# Mutating a nanobody against SlyA

The target was SlyA, a transcriptional regulator from Actinomycetes: MNDTTWLSSTQQRTWRRWLRLNALLPAALHRGLQSDAGLSLPDFDVLVVLTDSPDARVRVAELARGLHWERSRVSHHIARMERRGLVAREDCAEDGRGAWVMLTAQGRTAIEQAAPAHVQTVRRLVFEALTPDEVDVLDTVIEKVLARLEEAGPPA

The starting binder was this nanobody: QVQLVETGGGLVQAGGSLRLSCAASGSTFSTFIMGWFRQAPGKEREFVATIGTSGVVTYYADSVKGRFTISRDNGKNMVYLQMHSLKPEDTAIYYCAAIRLTSEGGFYGKYYWGQGTQVTVSS

Co-folded model of the target and the binder:
């Protein structure tokens, strides 16, 4: 009957809920991390990349790739984290190719305090309300959307 | 790669105490966050306690705070769970876990599991 270029009523409601979820969930995760370890969600993400890396250090470009951030965002955020003692930058004069970002002892303490509580928060907020079948469907839906996003953009 | 073997489980009266041990093999033990989890029949495996790589940072489930103490000895590649004031609700298979935090997908840990040890608390 109607040829429309707009979202259907169901699609429009789902899209608005998706956008609201994207706003509210990170805010809730941030409150938990702040309470448990004085960390923001971006702080947590940086610290996880560092703990996963050999010798707990990475170059800024590698960190930007791993986080899917612009390099300027990484540089600014690392500077703030360094002032708080969570990370450090260190020149490698031998290779002359720029600074490493390194996990400090304070940063390791913070991530080790935060990680278990953060996992419990994710379980409580997202997964405990869902049946196993709902989790499977959600996973499939997210995978389809991510596949379209990867097709639309060039690899970084 | 890490292999974990739990010991020390058994039958204990309510109010009693028990100490679980976990022996780890491999040269990378000190790089893992270590933990204890448990699974009662018909229930999902649930978190009990974790301890950071150096033994300083600990985190406990609310249901065990004040009753259980996790510790580690990096020189012996051992993790312990000292349990006091045991309740019938603590009856479960207890699993030792080695945990690496990973950046992939924002996931917080890659888990390596032991085979478990049974703890049964009778009234």
């Amino acid at each position: 009957m109607n040829d429309t270029t707009w979202l259907s009523s169901t699609q429009q409601r789902t899209w608005r809920r998706w956008l609201r979820l994207n706003a509210l969930l990170p805010a809730a995760l941030h409150r938990g991390l702040q309470s448990d370890a004085g960390l923001s969600l971006p702080d947590f993400d940086v610290l996880v990349v560092l703990t996963d890396s050999p010798d707990a250090r990475v170059r800024v470009a590698e960190l930007a790739r791993g986080l899917h951030w612009e390099r300027s965002r990484v540089s600014h955020h690392i500077a703030r984290m360094e002032r708080r003692g969570l990370v450090a930058r260190e020149d490698c004069a031998e290779d002359g190719r720029g600074a490493w970002v390194m996990l400090t002892a304070q940063g390791r303490t913070a991530i080790e305090q935060a990680a278990p509580a953060h996992v419990q928060t994710v379980r409580r907020l997202v997964f405990e309300a869902l049946t196993p079948d709902e989790v499977d469907v959600l996973d499939t839906v997210i995978e389809k959307v991510l596949a379209r996003l990867e097709e639309a953009g060039p690899p970084a | 790669q890490v292999q974990l073997v739990e010991t020390g489980g058994g039958l204990v009266q309510a109010g009693g105490s028990l100490r679980l041990s976990c022996a780890a093999s491999g040269s990378t033990f000190s790089t893992f966050i270590m933990g204890w989890f448990r699974q009662a029949p018909g229930k999902e495996r649930e978190f009990v306690a974790t301890i950071g790589t150096s033994g300083v940072v600990t985190y406990y489930a609310d249901s065990v705070k004040g009753r259980f103490t996790i510790s580690r000895d990096n020189g012996k590649n051992m993790v312990y769970l000292q349990m006091h004031s045991l309740k019938p609700e603590d009856t479960a298979i207890y699993y030792c876990a080695a945990i690496r935090l990973t950046s992939e997908g924002g996931f917080y840990g890659k888990y390596y599991w032991g085979q478990g040890t049974q703890v049964t608390v009778s009234s």

The site was a helical surface of the target, running from F44 to D52 and from R108 to about R123, with two prominent acids, D52 and E112. The binder's CDR1 and CDR2 gathered around E112, while CDR3 reached D52 and the hydrophobic residues nearby. Numbering is sequential along each chain, not by an antibody scheme.

Every structure and outcome we will see was computed, not measured in a laboratory.

## Trial 1: T102K

The predicted binding outlook for T102K was positive. In CDR3, threonine had hydrogen-bonded to the target's D52. Lysine packed against that acid and formed a salt bridge, while the binder's F107 gained contact with the target's V119. Pairing opposite charges probably helped, and this became the running best.

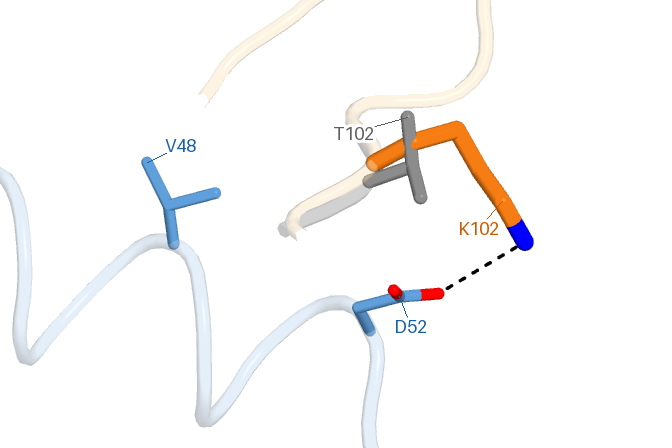
T102K beside the target's V48 and D52, with the old side chain gray, the new one orange and target residues blue. Here and below, any dashes link polar atoms that lie close in one sampled model; some don't hold up in repeat predictions, and the text doesn't count them.

## Trial 2: T53D/K102R

Edited by T53D/K102R, the binder was predicted to bind far less strongly. No reliable pose emerged. In CDR2, T53 had hydrogen-bonded to the target's E112, so aspartate there may have been repelled. But arginine replaced the salt-bridging lysine too, and we cannot separate the effects.

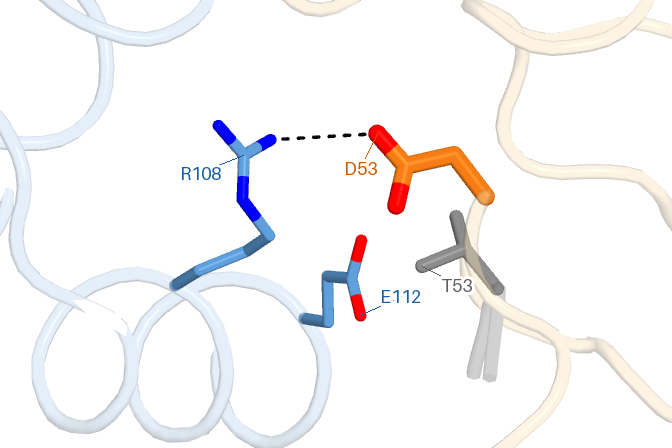
T53D with the target's R108 and E112.

## Trial 3: T50G/T53V

Predicted binding by the T50G/T53V variant trailed the running best by a wide margin, and its placement was uncertain. The binder's T50 had only grazed the target's P116. Valine resembles T53 in shape but lacks a hydroxyl to offer the target's E112. That may have mattered, as may glycine's flexibility.

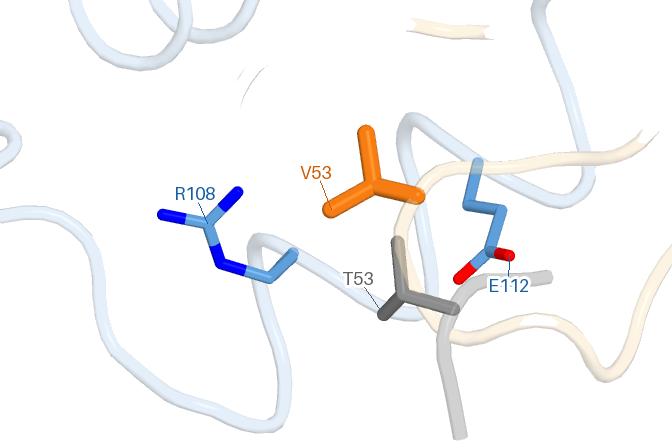
T53V with the target's R108 and E112.

## Trial 4: K102I/G109E

With K102I/G109E adopted, the modelled target was held more weakly. Isoleucine gave up the salt bridge and only brushed the target's V48 and D52. Glutamate reached the target's V119, where glycine had made no lasting contact. The binder's R100 took over pairing with D52, apparently without compensating fully, and its Y59 lost the target's A117.

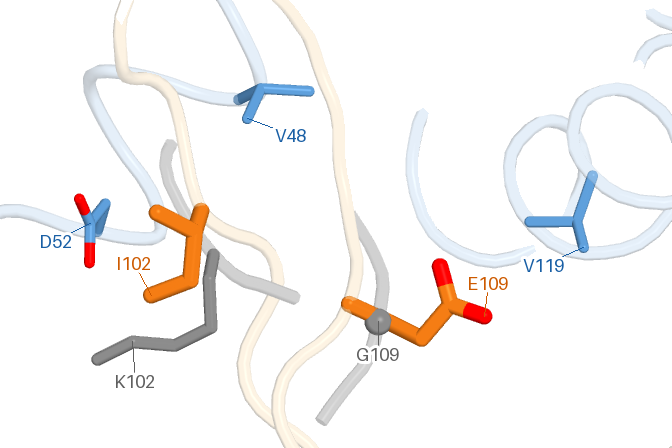
K102I/G109E with the target's V48, D52 and V119.

## Trial 5: T50K/S103R

When T50K/S103R was introduced, predicted binding declined sharply, leaving no dependable pose. The binder's small S103 had nestled against the target's V48 and V49 and hydrogen-bonded to D52. Arginine there, or lysine beside the target's P116, may simply have been too large.

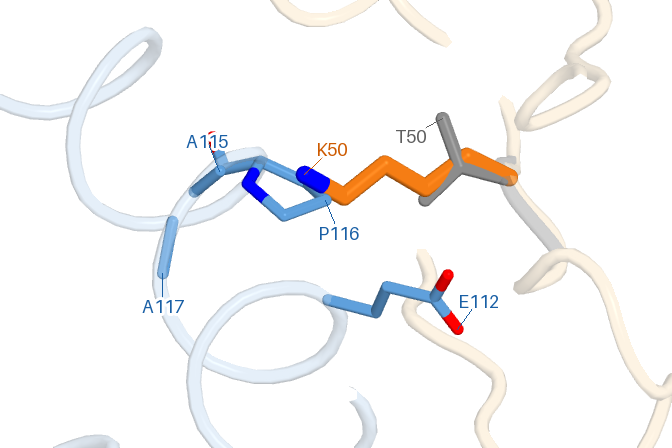
T50K, laid onto the earlier design's pose, with the target's E112, A115, P116 and A117.

## Trial 6: T53Y

For T53Y, the computed binding outlook was negative. Tyrosine added packing against the target's T51 and R108, but of threonine's hydrogen bonds to E112, only the backbone one survived. The binder's R100 gained a salt bridge to the target's D52, while I33 and F107 lost the target's E112 and V48, respectively. Extra bulk seemed a poor trade for a well-placed polar group.

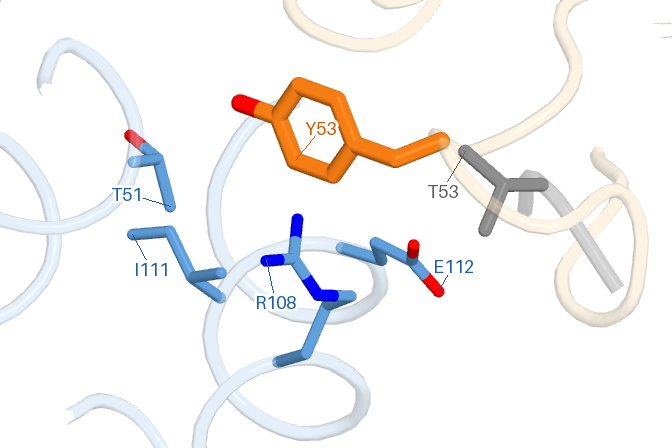
T53Y among the target's T51, R108, I111 and E112.

## Trial 7: V57H

Once edited by V57H, the binder was expected to bind less strongly. This CDR2 valine had rested on the target's T109, E112 and Q113. Histidine kept the outer two, lost E112 and added no hydrogen bond, suggesting that the compact branched side chain fitted better.

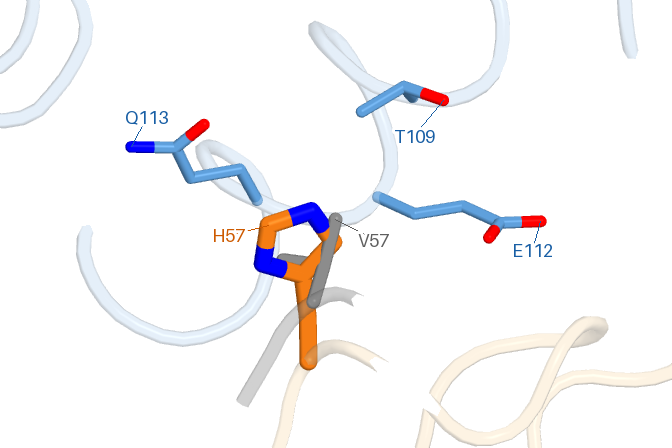
V57H with the target's T109, E112 and Q113.

## Trial 8: S54D/G109L

Modelled binding by the S54D/G109L variant surpassed that of the running best, and both mutations were carried forward. Neither original residue had touched the target consistently. Leucine in CDR3 now packed against the target's V119, a natural hydrophobic pairing. Aspartate in CDR2 sat near the target's E112, where we would expect repulsion. The contacts make leucine the likelier contributor, but neither was tested alone.

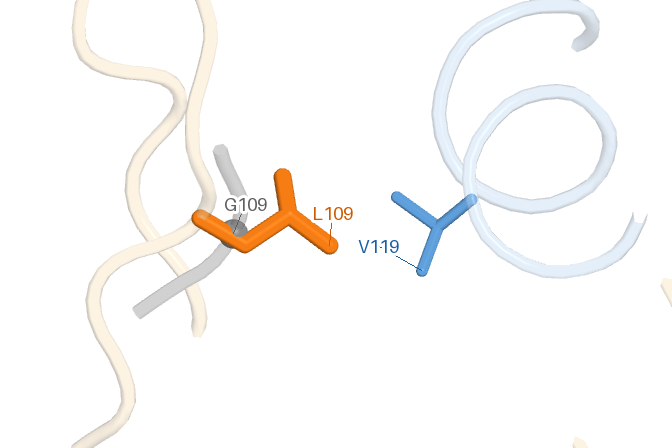
G109L beside the target's V119.

## Trial 9: L101F/K102S

Adopting L101F/K102S was predicted to hold the target far more weakly. Phenylalanine kept leucine's contacts with the target's T51, I111 and A115 and added E112, while serine abandoned the salt bridge to D52. The binder's Y59 moved from the target's A117 and Q120 toward Q113. Lost charge pairing, crowding by the ring, or both could have been responsible.

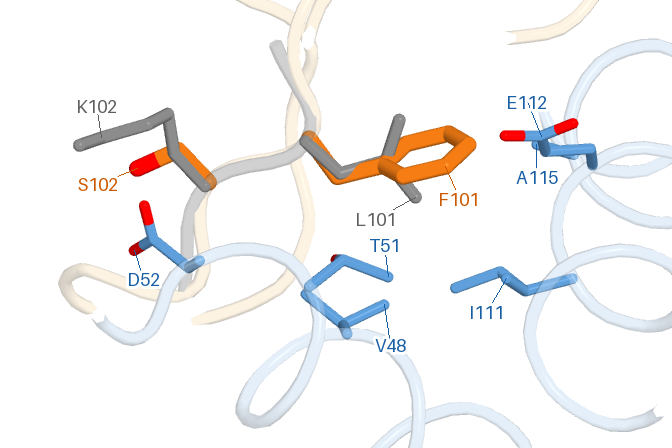
L101F/K102S with the target's V48, T51, D52, I111, E112 and A115.

## Trial 10: F107I

When F107I entered the running best, computed binding fell steeply. This CDR3 phenylalanine had spanned the target's F44, V48, A115, H118 and V119, tying both stretches of the site together. Isoleucine kept F44 and H118 and reached L41, but lost the rest. The pose shifted, and new hydrogen bonds apparently could not replace the broad ring.

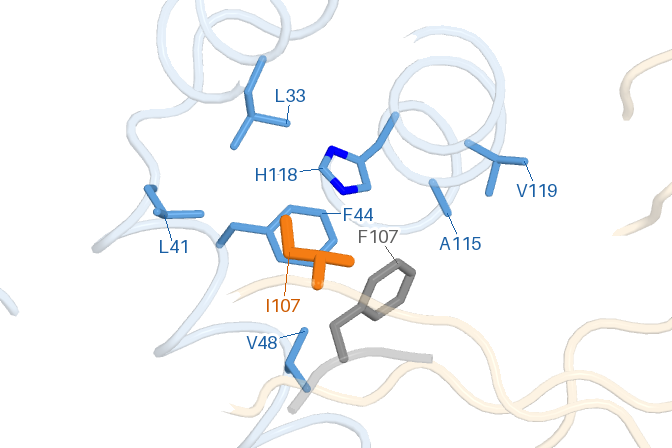
F107I among the target's L41, F44, V48, A115, H118 and V119.

## Trial 11: F107V

The predicted outlook for binding with F107V was strongly negative. Valine touched the target's F44, V48 and H118 but not A115 or V119, and the binder's S103 lost its backbone hydrogen bond to the target's D52. Both aliphatic replacements therefore suggested that greasiness was not enough, and that this patch needed phenylalanine's size and shape.

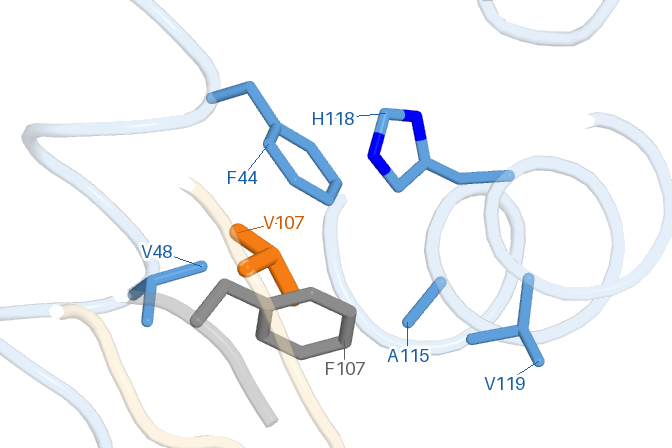
F107V among the target's F44, V48, A115, H118 and V119.

## Trial 12: S103G

Edited by S103G, the binder bound less strongly in the model. Glycine kept the backbone hydrogen bond to the target's D52 but lost the side-chain one, along with packing on V48 and V49. Small as it is, the serine side chain seemed to be doing two jobs.

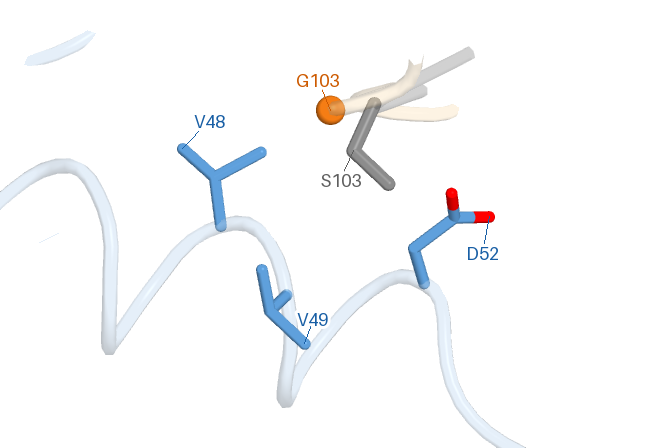
S103G with the target's V48, V49 and D52.

## Trial 13: Y59T

Predicted binding by the Y59T variant fell short of the running best. The CDR2 tyrosine had lain across the target's P116, A117 and Q120. Threonine, presumably too short, made no persistent contact. The binder's S103 also lost a hydrogen bond to the target's D52.

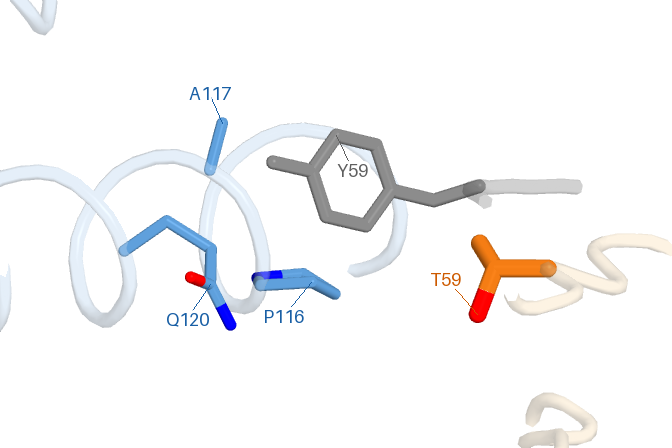
Y59T with the target's P116, A117 and Q120.

## Trial 14: I33E

With I33E adopted, the target was expected to be held much more loosely. This CDR1 isoleucine had packed against the target's E112. Glutamate did too, pressing two negative charges together, which probably explains the loss. The binder's Y59 again left the target's A117 and Q120 for Q113.

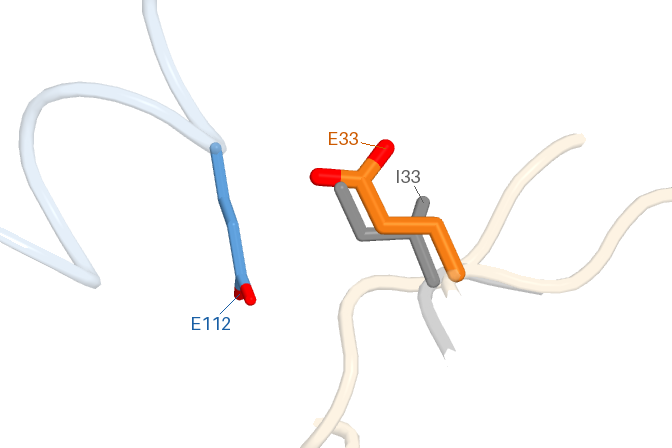
I33E beside the target's E112.

## Trial 15: T53N/Y59P

When T53N/Y59P was introduced, modelled binding declined greatly, and the binder could not be placed reliably. Proline removed the ring that had covered the target's P116 and may have distorted the backbone. Asparagine can donate hydrogen bonds, so we cannot assume it failed the target's E112.

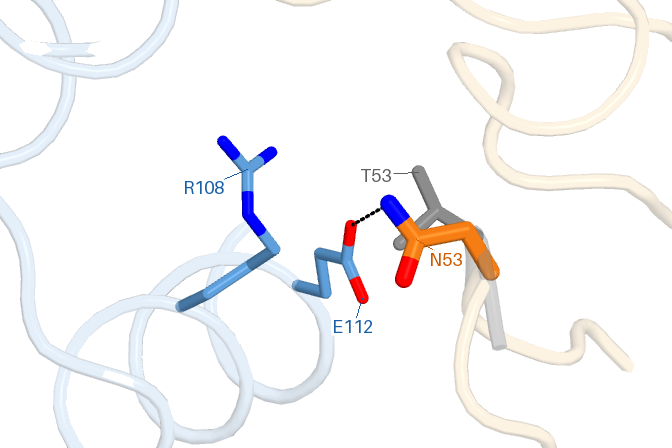
T53N with the target's R108 and E112.

## Trial 16: T53H/L109F

The computed binding outlook for T53H/L109F was positive, making it the running best. Histidine preserved both backbone and side-chain hydrogen bonds to the target's E112, which tyrosine had not, and added packing on R108. Phenylalanine extended leucine's contact with the target's V119 to A115 and P116. Either or both could have supplied the gain.

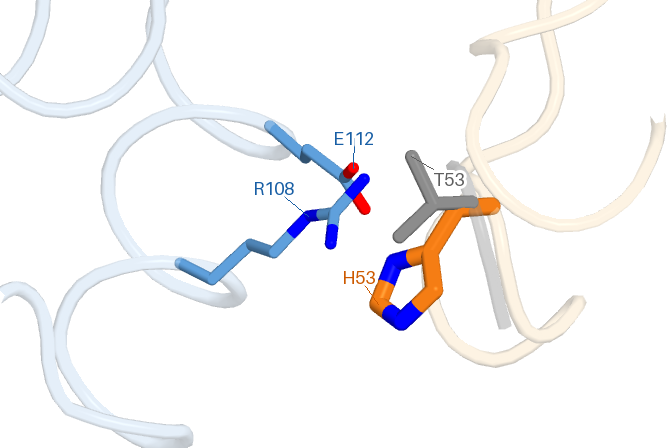
T53H with the target's R108 and E112.

## Trial 17: T31S/L101K

Edited by T31S/L101K, the binder was predicted to bind far less strongly, with no trustworthy pose. In CDR1, T31 had bonded to the target's R108 through its backbone, which serine could also offer. Lysine was the likelier problem, bringing a charge where leucine had met the target's T51, I111 and A115, though this remains an inference.

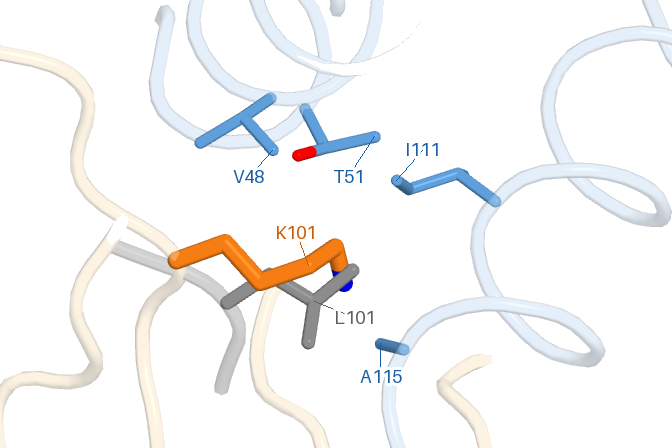
L101K among the target's V48, T51, I111 and A115.

## Trial 18: G52D/S103D

Computed binding by the G52D/S103D variant lagged far behind the running best, and no convincing pose appeared. The binder's G52 had skimmed the target's E112, and its S103 had hydrogen-bonded to the target's D52. Each mutation thus aimed an acid at an acid, and either could have been disruptive.

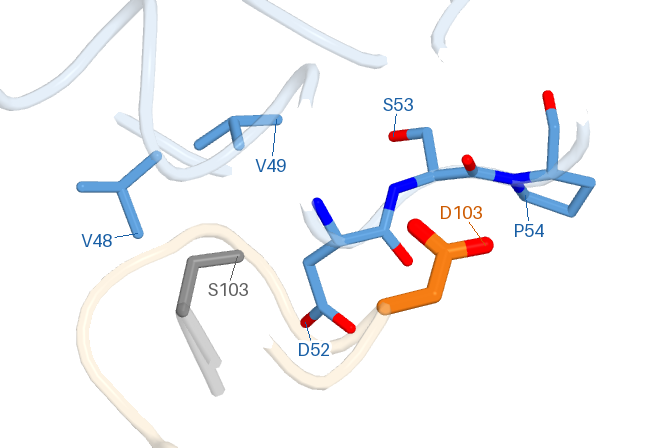
S103D, laid onto the earlier design's pose, with the target's V48, V49, D52, S53 and P54.

## The design and its target

The overall best came from trial 16 and carried T53H/S54D/T102K/G109F. It was predicted to bind far better than the start, with a confidently modelled interface.

Its sequence was: QVQLVETGGGLVQAGGSLRLSCAASGSTFSTFIMGWFRQAPGKEREFVATIGHDGVVTYYADSVKGRFTISRDNGKNMVYLQMHSLKPEDTAIYYCAAIRLKSEGGFYFKYYWGQGTQVTVSS

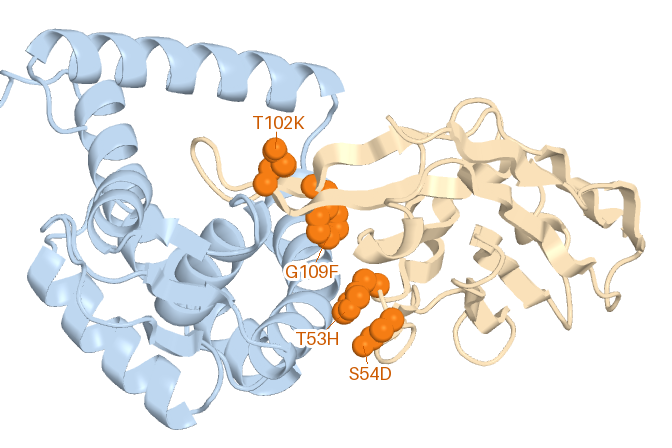
The final complex, with the target pale blue, the binder pale orange and side chains that differ from the start as orange spheres.

So what did this target want? At its D52, the predictions favored a positive partner, the binder's K102, alongside a small hydrogen-bonding side chain, S103. At its E112, they favored a hydrogen-bond donor of modest size at binder position 53, histidine or threonine, flanked by the hydrophobic I33 and V57.

On the target's nonpolar surface, they favored aromatic rings: the binder's F107 bridging F44 and V48 to V119, its Y59 over P116 and A117, and, with less direct evidence, its F109 over A115 to V119. Leucine at binder position 101 appeared to suit the target's I111 and A115.

The predictions argued against shrinking the binder's F107 or Y59, stripping the side chain from S103, or pressing an acid against the target's E112. The retained D54 showed that a nearby acid could be tolerated, but not that it helped. Paired mutations also cautioned, less firmly, against losing the positive charge at binder position 102 or adding charges at 50, 52, 53, 101 and 103.